Shaping a nanobody against the strand and helix surface of PqqD

The surface that this nanobody covered on coenzyme PQQ synthesis protein D (PqqD) from Oscillospiraceae consisted of a loop, an exposed strand and a neighboring helix. Hydrophobic side chains lay between strand and helix, and the helix also carried a cluster of acidic residues and a lysine. Every structure and every effect on binding described here was computed rather than measured.

Target sequence: MKIKEGYRIRKVGSKSVVVAPGGINFTGLITVNETGTFIWGMLEKGAETDEIVSALANECKVQPEKIEGDVIEFIKALKGAEILE

Starting nanobody: QWQLVESGGGLVQAGGSLRLSCTASGFTDEVRGFGWYRQTAGNEREWVAFILTDILIAYADSVKGRFTISRDNAKNTVYLQMNSLKPEDTAVYYCAADDVPGMDKDHWGQGTPVTVSS

This is the structural model for those sequences.
């Protein structure tokens, strides 16, 4: 799974804002916290759910089961918004 | 036997405010994501806003800057604060829990009607 070409993320204070590519008139607002920014960064490079869960669990120093549901729902939200390839 | 119950709708003048609530009960796991949708007669339901735990918040363009989604995990409740209301915001508002695989339109409550008069 990978973020579609042209989508960017921009830090604004303690949160980050998703910026749609030029020529596509997505004008809604999506904001993410630090956890969301980490997941987004892995999806920019291309990653599968289990890879993201493992990396995030290691980064946050928690057991994978504590954050797996959040990763799954984050990916579902991006698929629903048609942001993933 | 899960349930989603919307409330807080009503009649309001343009420029006014309303706060909608949706309480989830009977879910075996914590509800991680909530969505708000709205529907006018003869049209498909339109996505309005989404919140995933504290990780992600999203708004449709038509409501950004005017509506605020929030949640109270202790009450398993999601809120939609609607400010600067316009006549075009008139609709029946529905909430959905998006963290349950297979959740579809048939798992909505009755909705809460909102009428914005000019």
């Amino acid at each position: 799974m990978k973020i579609k070409e042209g989508y960017r993320i921009r830090k604004v204070g303690s949160k980050s804002v998703v910026v749609a590519p030029g020529g596509i008139n997505f004008t809604g607002l999506i904001t993410v916290n630090e956890t969301g920014t980490f997941i987004w960064g892995m999806l920019e490079k291309g990653a599968e759910t289990d890879e993201i869960v493992s990396a995030l669990a290691n980064e946050c120093k928690v057991q994978p089961e504590k954050i797996e549901g959040d990763v799954i729902e984050f990916i579902k939200a991006l698929k629903g918004a048609e942001i993933l390839e | 036997q899960w349930q989603l119950v919307e409330s807080g709708g009503g009649l309001v003048q343009a420029g006014g405010s309303l706060r909608l609530s949706c309480t989830a009960s009977g879910f075996t796991d914590e509800v991680r994501g909530f969505g708000w949708y709205r529907q006018t007669a003869g049209n498909e339901r339109e996505w309005v806003a989404f919140i995933l735990t504290d990780i992600l918040i999203a708004y449709a363009d038509s409501v950004k800057g005017r509506f605020t989604i929030s949640r109270d995990n202790a009450k398993n409740t999601v809120y939609l604060q609607m400010n600067s209301l316009k006549p075009e915001d008139t609709a029946v508002y529905y909430c959905a829990a998006d963290d349950v695989p297979g959740m579809d339109k048939d798992h909505w409550g009755q909705g809460t009607p909102v009428t914005v008069s000019s």

Residues are numbered sequentially along each chain, not by an antibody scheme. In the starting model, the binder's CDR2 paired with the target strand, with Ile55, Ile57 and Tyr59 making backbone hydrogen bonds to target Asn33, Thr31 and Leu29, respectively. Binder Leu52, Ile55 and Leu56 gathered around target Phe74, while Arg32 in CDR1 formed a salt bridge with target Asp70. Each variant was built from and compared with the working design, the best so far, initially this starting nanobody.

The variant carrying R32Y and P101R was predicted to bind far more weakly. Binder Arg32 had rested against target Gly69 and Glu73 besides pairing with Asp70, whereas Pro101 in CDR3 had no stable contact. The variant could not be placed reliably, leaving its contacts unknown, but tyrosine could not have kept the salt bridge.

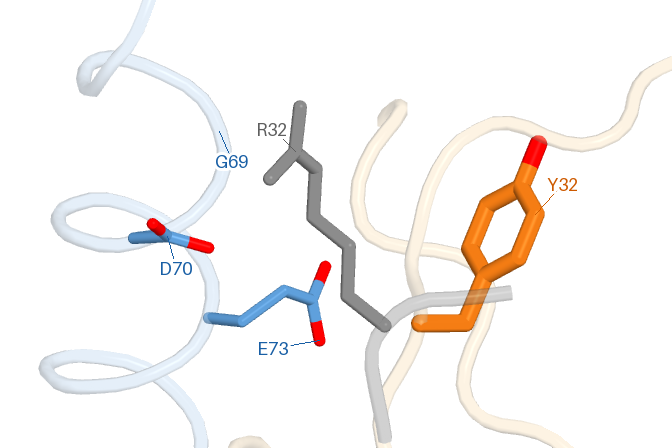
R32Y, overlaid on the earlier pose, with the old side chain gray, the new one orange, and target Gly69, Asp70 and Glu73 blue. Only one of the repeated predictions is pictured each time, with dashes for its possible hydrogen bonds; the text follows the consensus of the predictions, so the two can differ.

With T53H, I55Y and I57W, predicted binding was much weaker. Binder Thr53 had only grazed target Asp70, while both isoleucines belonged to the paired strand. No dependable pose emerged, possibly because the aromatic rings crowded that pairing.

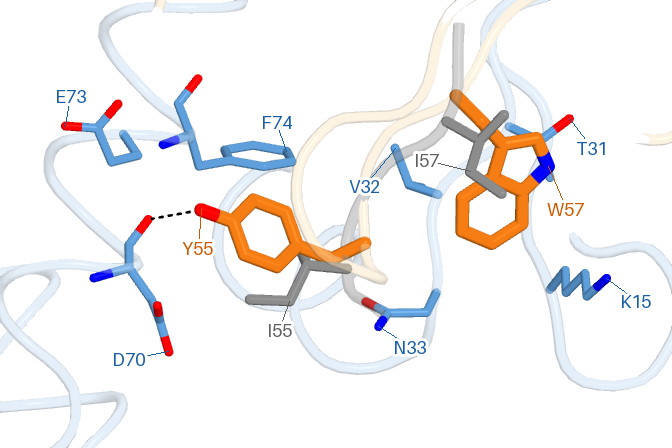
I55Y and I57W with target Thr31, Val32, Asn33 and Phe74.

Combining R32L, D54E and I55F gave a nanobody predicted to bind much more weakly. Binder Asp54 had hydrogen-bonded to target Asn33, and Ile55 had nestled among target Asn33, Thr35, Asp70 and Phe74. The new arrangement was uncertain, though losing the Arg32 charge and enlarging residue 55 were both plausible costs.

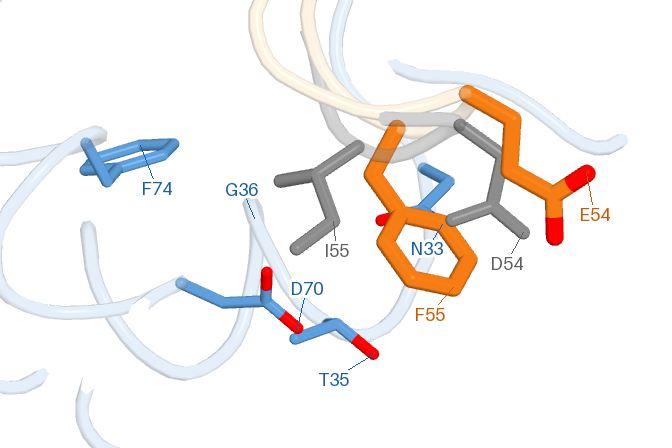
I55F and D54E, overlaid on the earlier pose, near target Asn33, Thr35, Asp70 and Phe74.

D54E, I55M and D99E sharply weakened predicted binding. Binder Asp99 in CDR3 had leaned on target Glu73, and the other two residues had met target Asn33. Each mutation preserved charge or hydrophobicity, yet no convincing complex resulted, suggesting that length and shape mattered somewhere in this set.

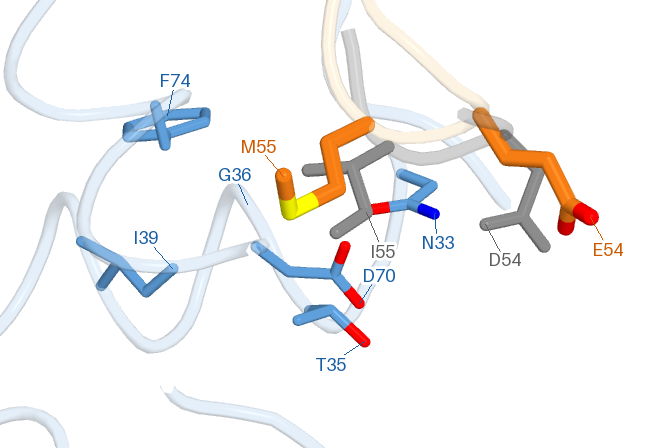
I55M and D54E beside target Asn33, Thr35, Asp70 and Phe74.

The variant with I55S, A58L and P101W was predicted to bind far more weakly. Serine removed hydrophobic bulk beside target Phe74, and leucine added bulk where binder Ala58 had met target Ile30. Without a trustworthy pose, the contacts could not identify the cause.

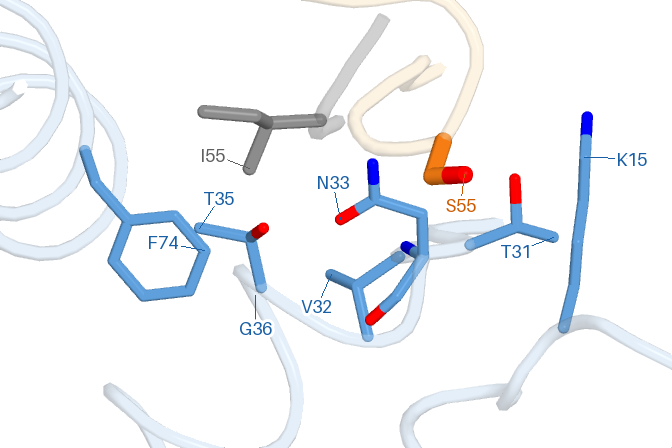
I55S, overlaid on the earlier pose, near target Asn33, Thr35 and Phe74.

Predicted binding fell steeply with R32Y, D98S and P101G. Binder Asp98 had only brushed target Glu73 and Lys76, and Pro101 had made no lasting contact. The variant's placement was unresolved, but the loss of the Arg32 salt bridge was again a reasonable suspect.

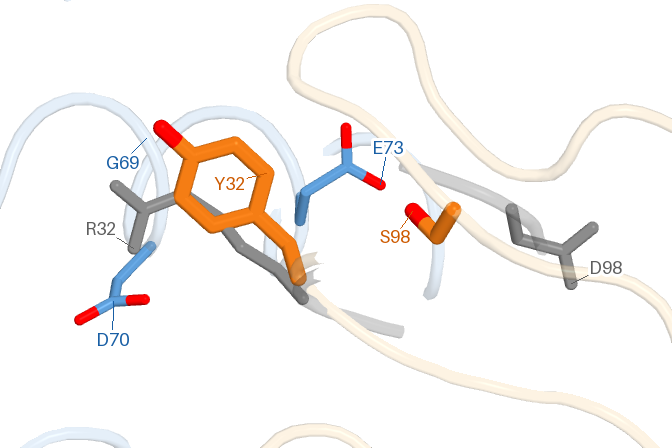
R32Y and D98S, overlaid on the earlier pose, with target Gly69, Asp70 and Glu73.

R32Y, L52W and I57L together were predicted to make the nanobody bind much more weakly. Binder Leu52 had lain against target Glu73 and Phe74, where tryptophan may have been too large. However, Arg32 was lost as well, and there was no reliable structure to inspect.

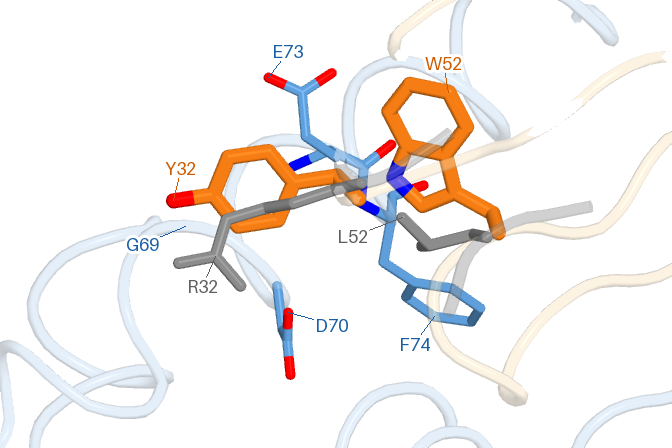
L52W and R32Y beside target Gly69, Asp70, Glu73 and Phe74.

After I57N and D99R, modelled binding was far weaker. Binder Ile57 had bonded to target Thr31 through its backbone, and Asp99 had touched target Glu73. The pose became uncertain. Asparagine favors strands less than isoleucine does, which may have outweighed any attraction between the arginine and the acidic helix.

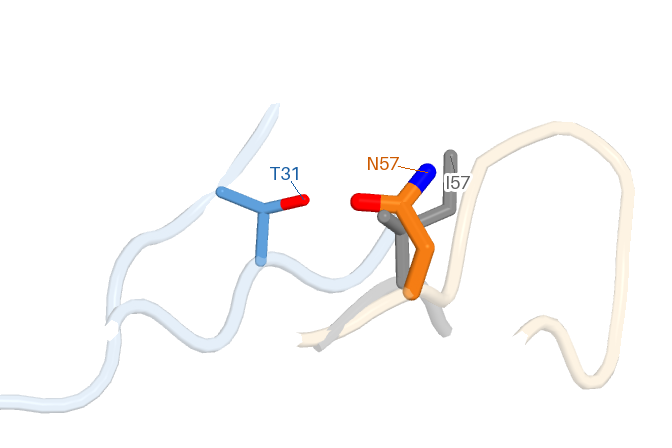
I57N, overlaid on the earlier pose, opposite target Thr31.

The variant carrying T53R, D98K and G102R was predicted to bind more tightly. Where binder Thr53 had scarcely reached target Asp70, Arg53 lay against it and formed a salt bridge. Binder Lys98 only skimmed target Glu73, and Arg102 had no steady partner. Elsewhere, binder Asp54 gained a hydrogen bond to target Asn33, and Val100 settled against target Ile72 and Glu73. Added positive charge probably suited the acidic helix, although no single mutation was isolated. All three entered the working design.

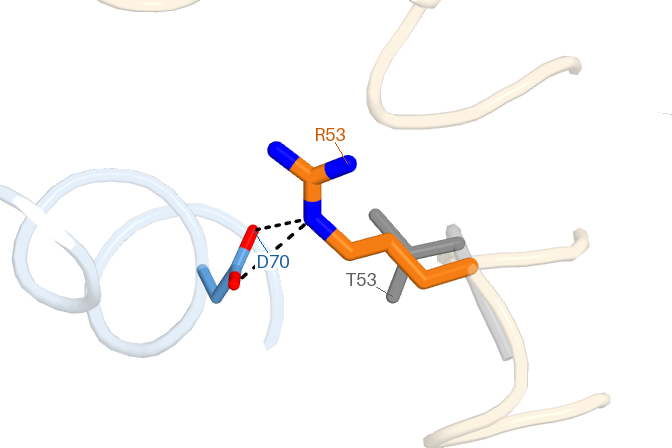
T53R beside target Asp70.

With L52F, L56R and Y59G, the nanobody was predicted to bind far more weakly. Binder Leu56 had occupied the hydrophobic patch of target Ile30, Val32 and Phe74. No credible pose remained. Burying a charge there, enlarging residue 52 or loosening the paired strand with glycine could each have contributed.

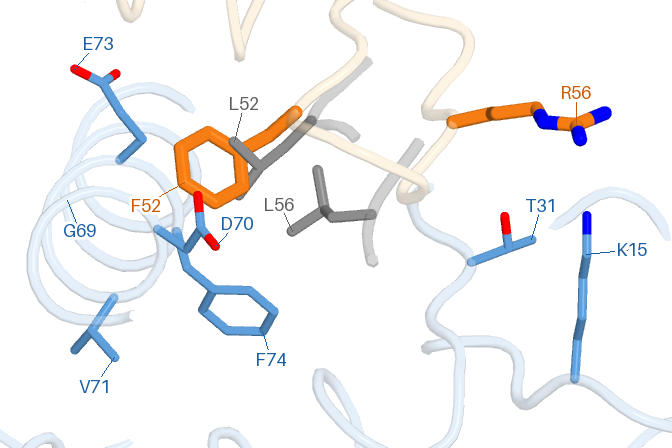
L56R and L52F, overlaid on the earlier pose, with target Thr31, Asp70, Glu73 and Phe74.

R53D, L56M and K98R led to much weaker predicted binding. Binder Asp53 put a negative charge next to target Asp70 in place of the salt bridge. Met56 kept the leucine's contacts and Arg98 gained a salt bridge to target Glu73, but binder Arg32 and Val100 lost packing against the helix. Repulsion at position 53 seemed the likeliest cause.

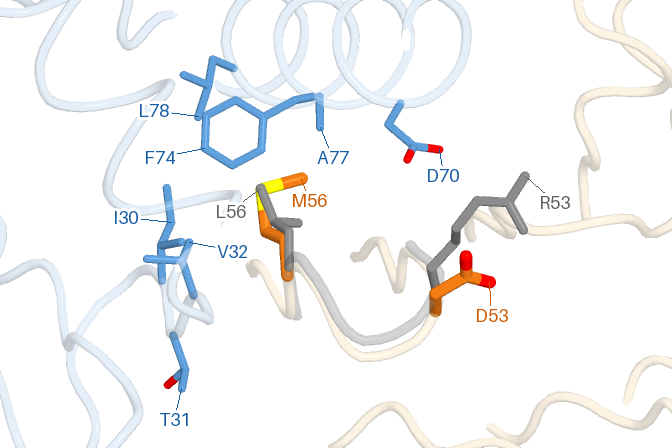
L56M and R53D with target Ile30, Val32, Asp70 and Phe74.

Pairing E30P with L56M produced a variant predicted to bind more tightly. Binder Met56 still covered target Ile30, Val32 and Phe74, and Asp99 gained a backbone hydrogen bond to target Glu73. Binder position 30 had no steady contact before or after, so the contacts explained little. Proline may have stiffened CDR1, or flexible methionine may have fitted the patch better. Both mutations were carried forward.

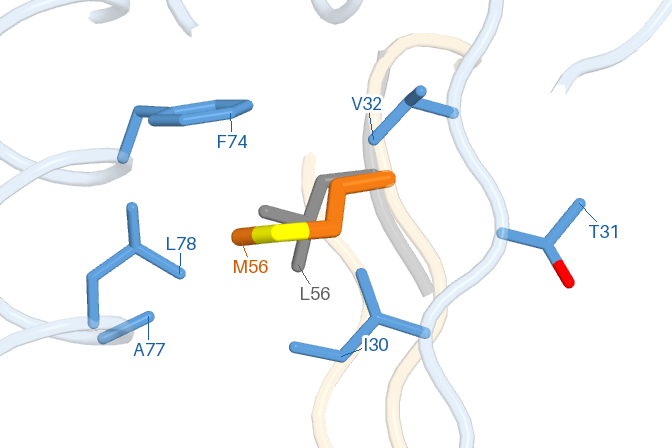
L56M among target Ile30, Val32, Phe74, Ala77 and Leu78.

The Y59A, D99T and D106T variant was predicted to bind much more weakly. Binder Ala59 retained the backbone bond to target Leu29, but Thr99 lost the bond to target Glu73, and Thr106 lost a glancing contact with target Lys76. Binder Asp61 also left target Thr27, and Val100 lost contacts with the helix. New packing by binder Leu52, Met56 and Lys98 apparently did not compensate.

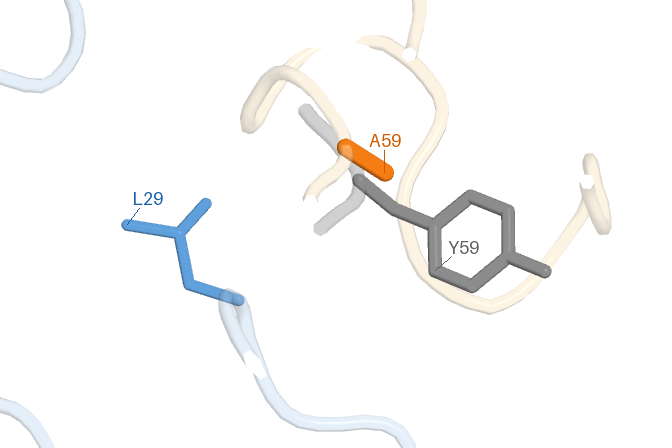
Y59A opposite target Leu29.

G33S, V100G and M103D tightened predicted binding. Binder positions 33 and 103 had lacked stable contacts; now Ser33 hydrogen-bonded to target Glu73, and Asp103 made a backbone hydrogen bond to target Lys76. Gly100 gave up the valine's packing and backbone bond on the helix, and binder Asp99 lost its bond too, while Arg32, Ile55 and Met56 gained packing. Glycine may have let CDR3 settle differently, but the gain belonged to the set, which joined the working design.

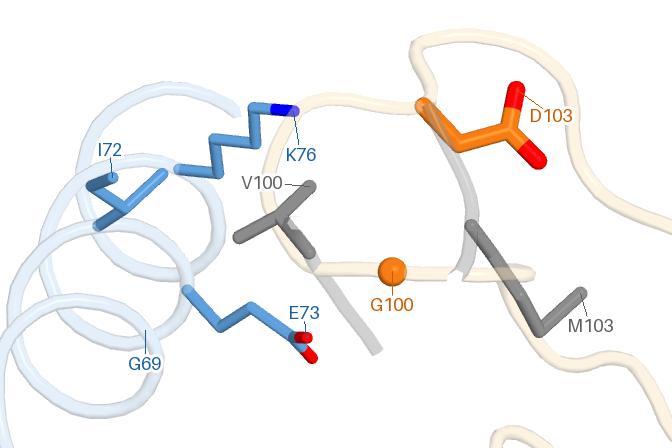
V100G and M103D with target Gly69, Ile72, Glu73 and Lys76.

On receiving L52Y, M56F and Y59M, the nanobody was predicted to bind far more weakly. Binder Met56 had spanned target Ile30, Val32, Phe74, Ala77 and Leu78, with Leu52 also against Phe74. The complex could not be modelled with confidence, perhaps because rigid rings fitted this core poorly.

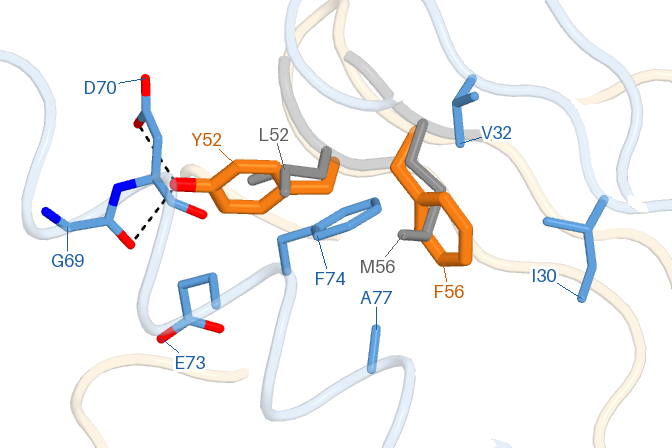
M56F and L52Y with target Ile30, Val32, Glu73, Phe74 and Ala77.

The variant with I55T, P101W and R102Q was predicted to bind more weakly. Binder Thr55 kept its backbone bond and its packing against target Thr35 and Phe74, but no longer packed against Asn33 or Asp70. In the working design, binder Pro101 had come to lie on target Gly69, Ile72 and Glu73, and Arg102 paired with target Glu68. Trp101 instead met target Ala77 and Ala81, Gln102 lost the salt bridge, and the backbone bonds from binder positions 101 and 103 to target Lys76 disappeared. New hydrogen bonds from binder Asp54 seemingly could not offset these losses.

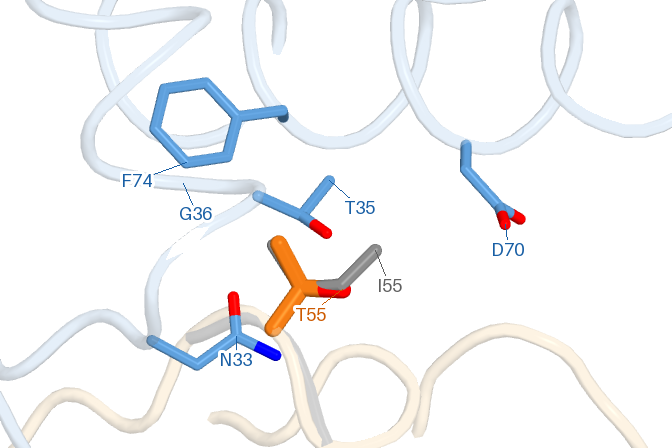
I55T beside target Asn33, Thr35, Asp70 and Phe74.

The best design overall carried E30P, G33S, T53R, L56M, D98K, V100G, G102R and M103D. It was predicted to bind far more tightly than the starting nanobody, with a confidently modelled interface.

Final sequence: QWQLVESGGGLVQAGGSLRLSCTASGFTDPVRSFGWYRQTAGNEREWVAFILRDIMIAYADSVKGRFTISRDNAKNTVYLQMNSLKPEDTAVYYCAAKDGPRDDKDHWGQGTPVTVSS

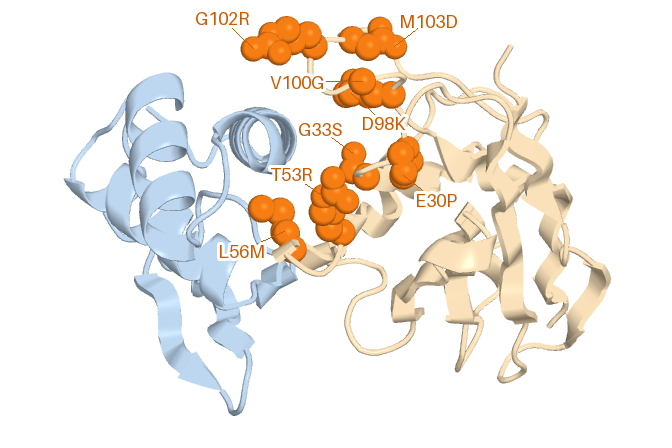
The whole final complex, with the target pale blue, the binder pale orange and side chains that differ from the start as orange spheres.

Taken together, the predictions favored a binder that paired its backbone at positions 55, 57 and 59 with the target strand and surrounded target Phe74 with medium-sized, nonaromatic hydrophobic side chains: leucine at 52, isoleucine at 55 and methionine or leucine at 56. Along the helix, they favored arginines at binder positions 32 and 53 for target Asp70, a small hydrogen-bonding serine at 33 for target Glu73, and a CDR3 that laid Pro101 on the helix, with Arg102 facing target Glu68, and Asp103 and Asp104 engaging target Lys76. They disfavored variants that removed Arg32, replaced Ile55, Ile57 or Tyr59, put an acid at 53 or a charge at 56, or introduced aromatic rings at 52, 55 or 56. Because the mutations always came in groups, these preferences for individual positions remained inferences.